# Binding a CHC2 zinc finger protein, swap by swap

The starting design is a helical, 74-residue minibinder that finds no reliable position on its target, a CHC2 zinc finger domain-containing protein from unclassified Faecalibacterium. All complexes here are modeled, so structures and binding outcomes alike are predictions, not measurements.

Target sequence: MSLYQKIKSAITVRQVGEMYGMEPDRHGMVCCPFHSDSDPSMKLNDTYYYCFGCGANGDAIDLTAKLFDLNPRQAAEKLASDFGLDPDKPPANAIALPPPSAA

Starting binder: QVKKLKKKIKKILKKKKAFYNFIVRFYRRKGLNLDDDEDYRMFQDQLQEGFEIMEEKLKKLRKALKKLKKKKKN

Modelled complex:
């Protein structure tokens, strides 16, 4: 299983948004960071993001790449590091922090 | 104004088409087979989820447009 496939199976796009400081509502909507918007217009689902305002879209790797101006490999490596999923690197002995409260 | 509301409706319909094209393109990259019942159900679920907000906005605008046309005739 490639790093790319491991990320897709283990990390939702919503989780990526939450990891990097977004606060999706119960419908998965946030203000888009890629264009000026006073209202939530970007949807974060399990498998994709899509902005109804500017049309920005993609999967978890695409979102990370655009947020940090990275190529797809760099974005995948960043996600693996930040979520502790890199099978080729020992974990930093960090217990995965719980996601923001589900309750 | 009727003209302003028609313009807003046209914009939302354009956004619906753009989202539809995205969803088709996105899931084709993942090997979606629309002849498979499970894949077709997943595709429809994702499409409906994205359309929900736009359909709500269209419903409100069409109601407002209908009221303005009725008021203008009377």
């Amino acid at each position: 299983m490639s790093l790319y496939q491991k990320i897709k199976s283990a990390i939702t796009v919503r989780q990526v948004g939450e990891m990097y400081g977004m606060e999706p509502d119960r419908h998965g909507m946030v203000c888009c960071p890629f264009h000026s918007d006073s209202d939530p217009s970007m949807k974060l689902n399990d498998t994709y993001y899509y902005c109804f305002g500017c049309g920005a879209n993609g999967d978890a790797i695409d979102l990370t790449a655009k947020l940090f101006d990275l190529n797809p490999r760099q974005a995948a490596e960043k996600l693996a590091s930040d979520f502790g999923l890199d099978p080729d690197k020992p974990p930093a002995n960090a217990i995965a922090l719980p996601p923001p409260s589900a309750a | 104004q009727v003209k302003k509301l028609k313009k807003k409706i046209k914009k939302i319909l354009k956004k619906k088409k753009a989202f539809y094209n995205f969803i088709v393109r996105f899931y084709r990259r993942k090997g979606l087979n629309l002849d498979d019942d499970e894949d077709y159900r997943m595709f429809q679920d994702q499409l409906q989820e994205g359309f929900e907000i736009m359909e709500e906005k269209l419903k409100k605008l069409r109601k407002a447009l209908k009221k303005l046309k009725k008021k203008k005739k009377n």

Each design applies its swaps to the best binder so far, called the reference.

## Design 1: F22W and E49D

Do F22W and E49D leave the target bound more firmly than the starting design does?

Prediction: Yes, far more firmly. A defined pose emerges. On the binder's first helix, Trp22 lies against target Tyr48, Tyr50 and Asn57 and hydrogen-bonds to Asn57. On the second, Asp49 forms a salt bridge and backbone hydrogen bond with target Lys43, plus a hydrogen bond to target Asn45.

A broad ring plausibly suits the tyrosines, and a short acid the lysine, but neither swap can be credited alone. Both carry forward.

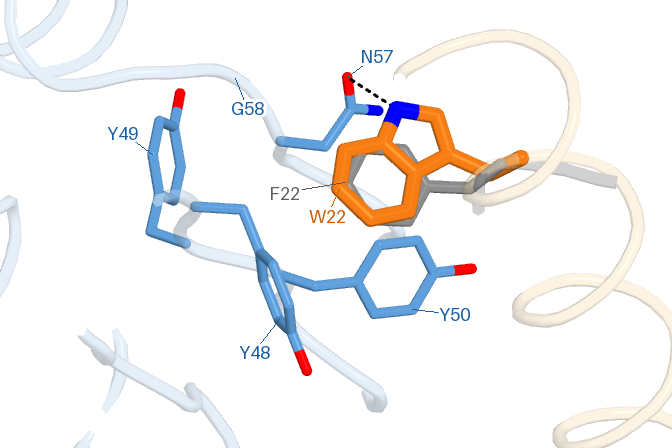
F22W beside target Tyr48, Tyr49, Tyr50, Asn57 and Gly58, with the old side chain gray, the new one orange and target residues blue. Here and below, any dashes link polar atoms that lie close in one sampled model; the text follows the consensus of the predictions, so the two can differ.

## Design 2: A18S

Imagine a binder differing from the reference only by A18S. How would its affinity compare?

Prediction: Roughly unchanged. Alanine and serine both just graze target Tyr50 from the first helix, so the added hydroxyl apparently has little to do. Ala18 stays.

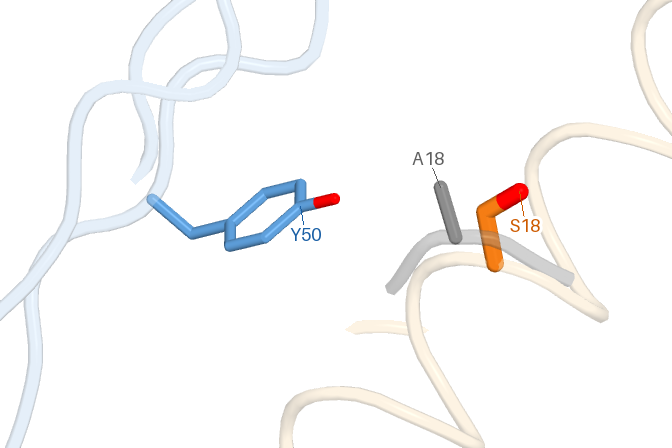
A18S beside target Tyr50.

## Design 3: D49T and E52A

Is D49T with E52A an upgrade?

Prediction: No, a large downgrade. The binder loses its defined pose. Neutral threonine cannot reproduce Asp49's salt bridge to target Lys43, whereas binder Glu52 only brushes target His27 in the reference. That casts suspicion on D49T, though the pairing leaves the cause open.

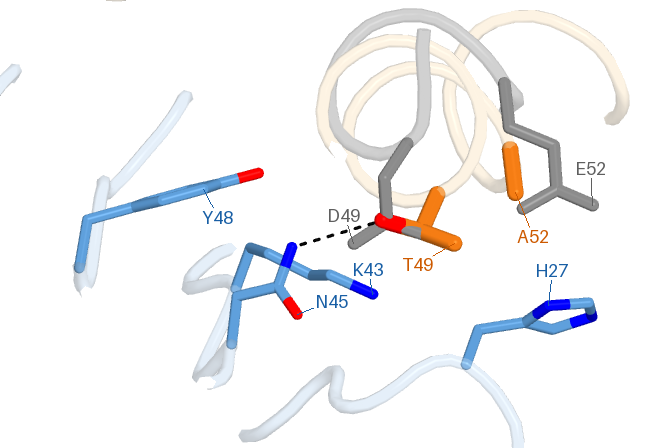
D49T and E52A with target His27, Lys43, Asn45 and Tyr48.

## Design 4: K15R

Does K15R hold the target more firmly than the reference does?

Prediction: No, far less firmly. Lys15, on the first helix, rests against target Phe52; with arginine, no dependable pose appears. The charge is conserved, so the broader tip may be the problem.

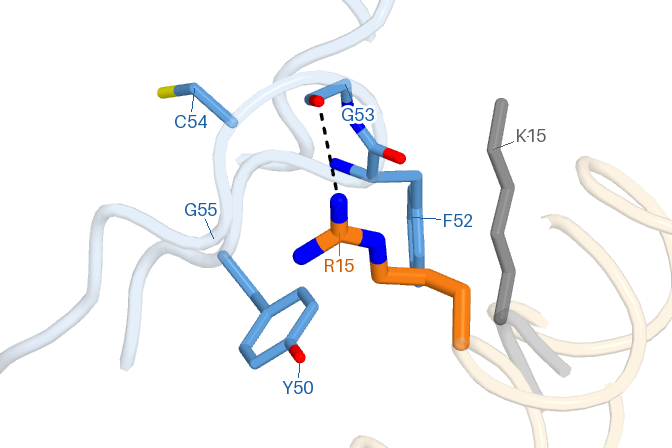
K15R with target Tyr50, Phe52, Gly53, Cys54 and Gly55.

## Design 5: F19Y

Suppose the only change is F19Y. How would affinity compare?

Prediction: Lower than the reference. Either ring sits against target Tyr48, Tyr50 and Phe52, and tyrosine adds a hydrogen bond to Tyr48. Binder Phe26 also gains contact with target Thr47. However, binder Tyr27 and Gln46 lose hydrogen bonds to Thr47, and binder Asp49 loses its bond to target Asn45. Accommodating the hydroxyl seems to cost more than it returns.

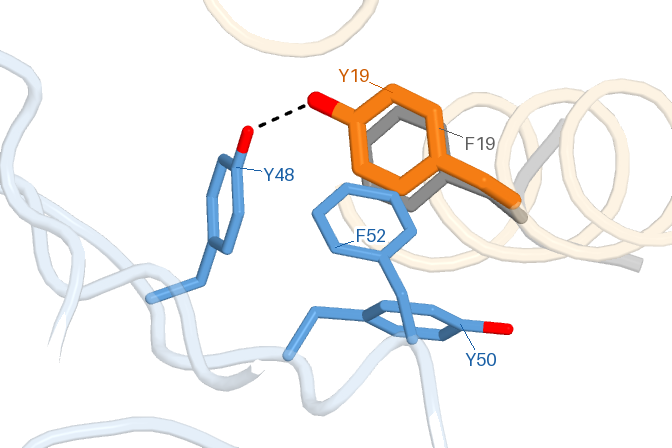
F19Y with target Tyr48, Tyr50 and Phe52.

## Design 6: Y27L

Is Y27L an upgrade?

Prediction: No, a steep downgrade. In the reference, first-helix Tyr27 hydrogen-bonds to target Thr47. Leucine lacks both its hydroxyl and its ring, and either loss could explain why the binder no longer settles into place.

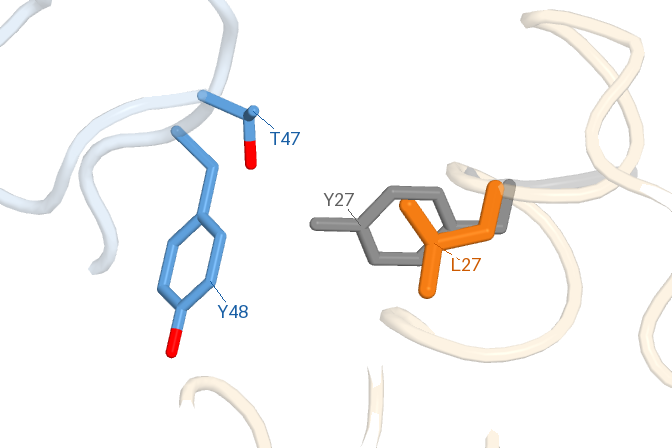
Y27L with target Thr47 and Tyr48.

## Design 7: K15Y and K30I

Do K15Y and K30I together bind the target more firmly?

Prediction: No, less firmly. Tyr15 spreads across target residues Phe52 through Gly55 and makes backbone hydrogen bonds with target Tyr50 and Cys54. Ile30 touches target Thr47, but Lys30's salt bridge to target Asp59 is gone.

The pose shifts. The first helix gains contacts, while the second loses hydrogen bonds to target Lys43, Asn45 and Tyr48. That trade may explain the decline, though neither swap is isolated.

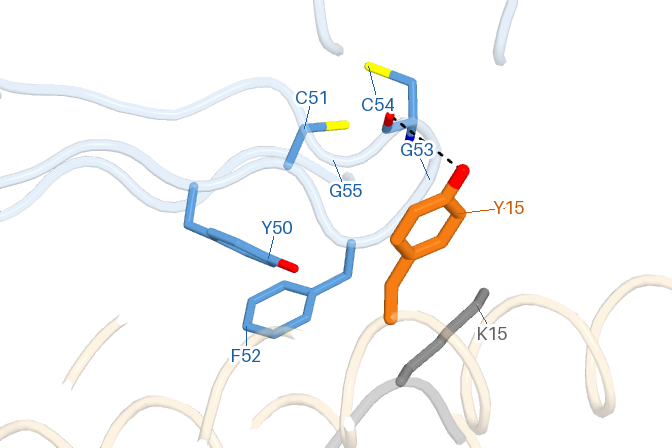
K15Y with target Tyr50 and Cys51 through Gly55.

## Design 8: K15M and G50A

Picture the reference with just K15M and G50A. What happens to affinity?

Prediction: It falls sharply. No trustworthy pose remains. Methionine removes the charge beside target Phe52. Alanine adds a methyl where binder Gly50 makes a backbone hydrogen bond to target Tyr48, possibly crowding a close approach. Either or both could be responsible.

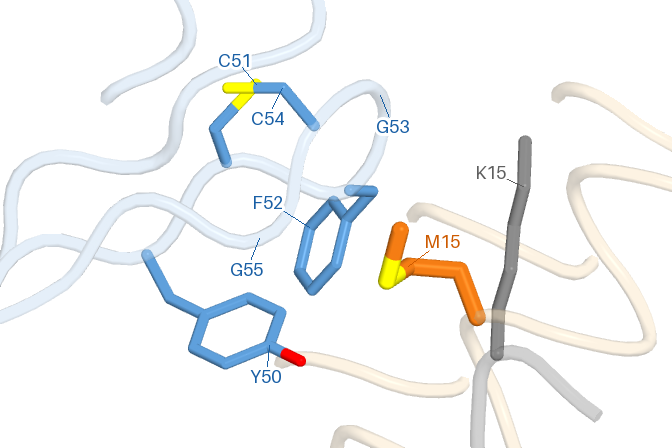
K15M with target Tyr50 and Cys51 through Gly55.

## Design 9: D45A

Does D45A count as an upgrade?

Prediction: Yes, an upgrade. Neither residue at this second-helix position keeps contact with the target, so contacts do not explain the gain. Alanine favors helices more than aspartate does and might steady this segment. D45A joins the reference.

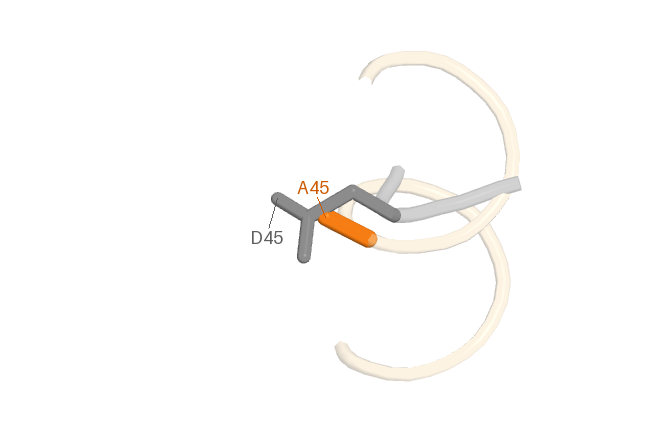
D45A, with no target residue near enough to draw.

## Design 10: F26Y

Does F26Y leave the target more firmly bound?

Prediction: No, less firmly. First-helix Phe26 covers target Thr47, Tyr48, Gly58 and Asp59. Tyrosine hydrogen-bonds to the Thr47 backbone but keeps only the packing against Tyr48 and Gly58. As at binder position 19, a new hydroxyl bond apparently fails to repay what it disturbs.

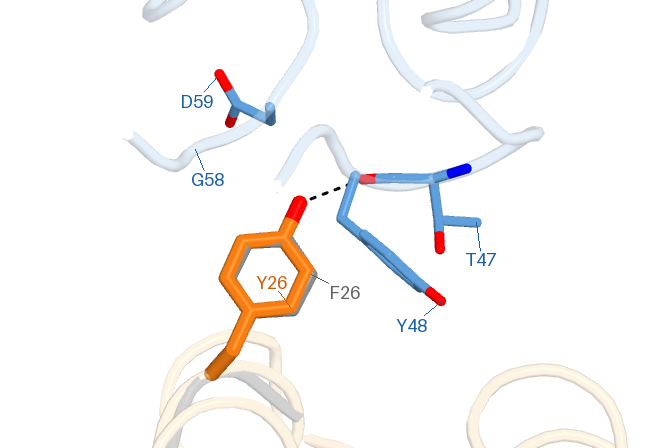
F26Y with target Thr47, Tyr48, Gly58 and Asp59.

## Design 11: K15R

Imagine K15R again, now on the reference carrying D45A. How would affinity compare?

Prediction: Much lower. Here Lys15 hydrogen-bonds to the backbone of target Phe52. Arginine bonds to and lies against both target Phe52 and Gly53. Yet binder Phe26 loses target Gly58 and Asp59, and binder Asp49 loses its bond to target Asn45. Fitting the larger group may unsettle distant parts of the interface.

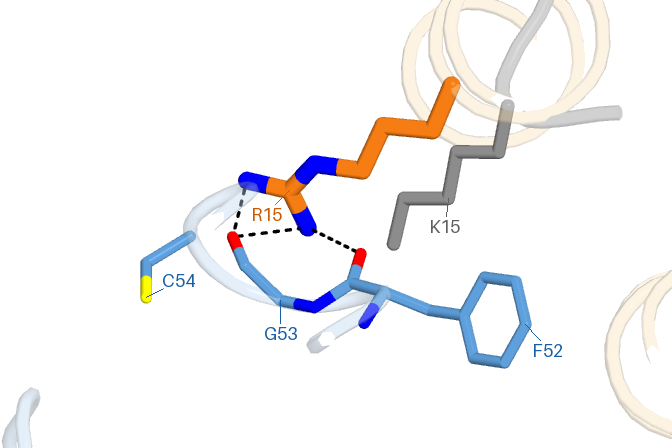
K15R with target Phe52, Gly53 and Cys54.

## Design 12: K30F

Is K30F an upgrade?

Prediction: No, a downgrade. First-helix Lys30 forms a salt bridge with target Asp59 while sitting near the like-charged target Lys8. Phenylalanine merely skims Lys8. The bridge appears to be worth more than relief from that repulsion.

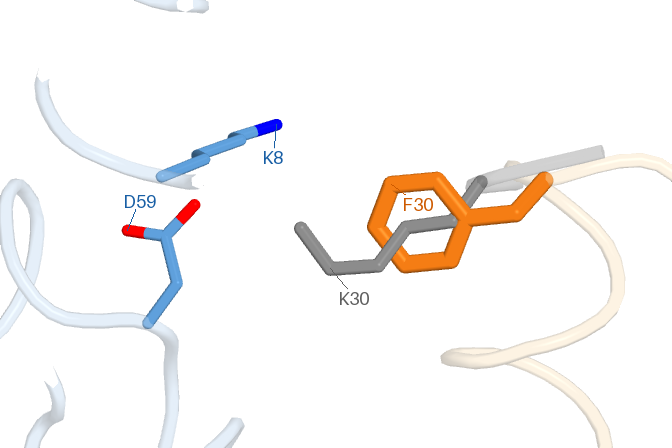
K30F with target Lys8 and Asp59.

## Design 13: F19W

Does F19W give a firmer hold on the target?

Prediction: No, a far weaker one. Phe19 nestles among target Tyr48, Tyr50 and Phe52, but the tryptophan variant has no convincing placement. Since tyrosine also loses here, the site probably has little tolerance for anything larger or more polar than phenylalanine.

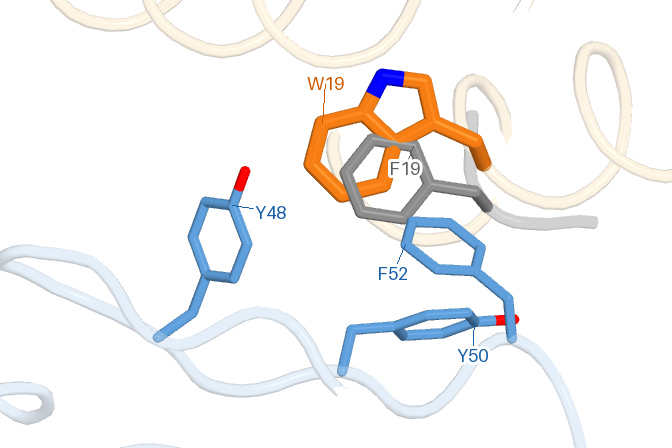
F19W laid onto the earlier design's pose, with target Tyr48, Tyr50 and Phe52.

## Design 14: E52A

If E52A is the only difference, how does affinity compare?

Prediction: Lower than the reference. In the current reference, second-helix Glu52 leans on and hydrogen-bonds to target His27 and forms a salt bridge with target Lys43. Alanine keeps none of this, and binder Ile53 also loses that histidine. The long acid seems useful, so its removal may have contributed in design 3 too.

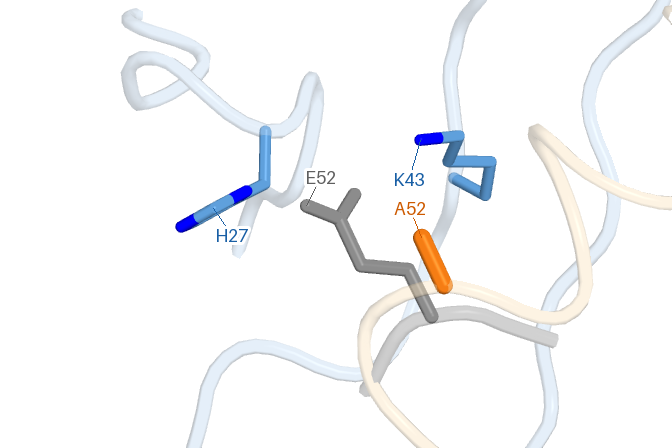
E52A with target His27 and Lys43.

## Design 15: M54Q

Would M54Q be an upgrade?

Prediction: Yes, an upgrade. Both side chains reach from the second helix to target Phe52. With glutamine, binder Phe51 also meets that ring, while binder Asp49 gives up packing against target Lys43 but retains its salt bridge. The added aromatic contact may account for the gain. M54Q carries forward.

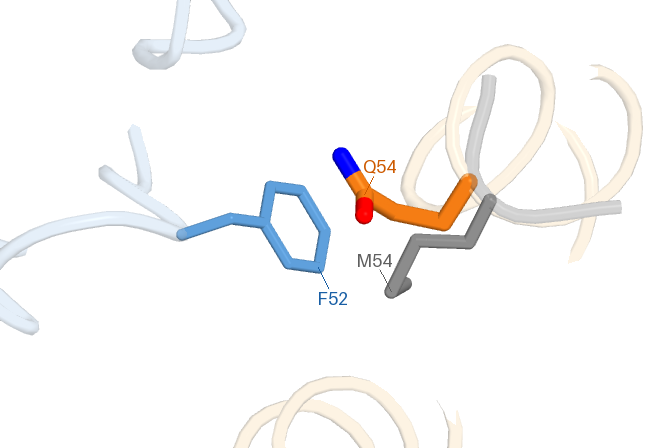
M54Q beside target Phe52.

## Design 16: L5T

Does L5T leave the target bound more firmly?

Prediction: No, about as firmly. Early in the first helix, neither leucine nor threonine makes lasting target contact, which fits the neutral result. Leu5 stays.

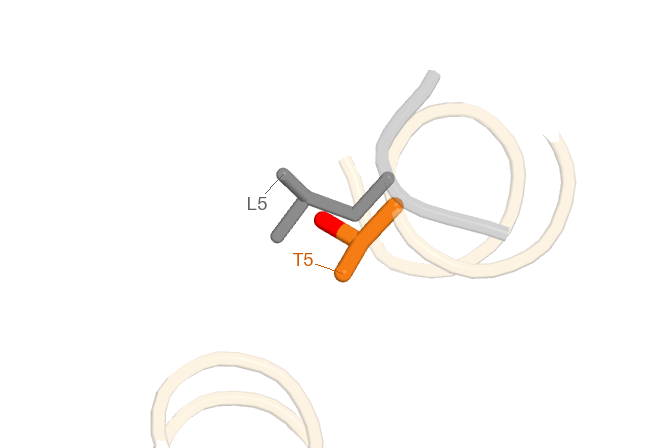
L5T, with no target residue near enough to draw.

## The resulting binder

Design 15 is the best overall, carrying F22W, D45A, E49D and M54Q. It has a well-defined modeled interface and is predicted to bind far better than the start.

Final binder: QVKKLKKKIKKILKKKKAFYNWIVRFYRRKGLNLDDDEDYRMFQAQLQDGFEIQEEKLKKLRKALKKLKKKKKN

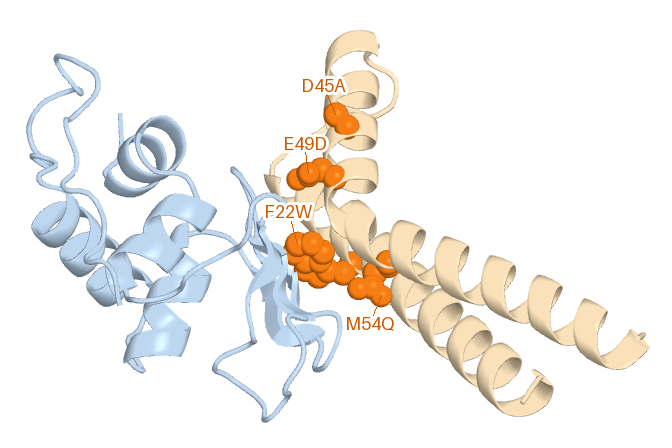
The whole final complex, with the target pale blue, the binder pale orange and side chains that differ from the start as orange spheres.

## What this target wants

On the binder's first helix, the predictions favor an aromatic face against target Tyr48, Tyr50 and Phe52: phenylalanine at 19 and 26, tyrosine at 27, and tryptophan at 22, whose benefit is seen only together with Asp49. Lysines flank this face, Lys15 at target Phe52 and Lys30 at target Asp59.

On the second helix, they favor acids, with Asp49 and Glu52 engaging target Lys43 and, respectively, target Asn45 and His27. They also prefer alanine at binder position 45 and glutamine at 54, which joins binder Phe51 against target Phe52. Binder Gly50 is probably worth keeping, though it is never changed alone.

The predictions disfavor arginine at 15, added hydroxyls at 19 or 26, tryptophan at 19, leucine at 27, and removal of the salt bridges. Extra contacts at one position can come with losses elsewhere, so each swap is best judged across both helices.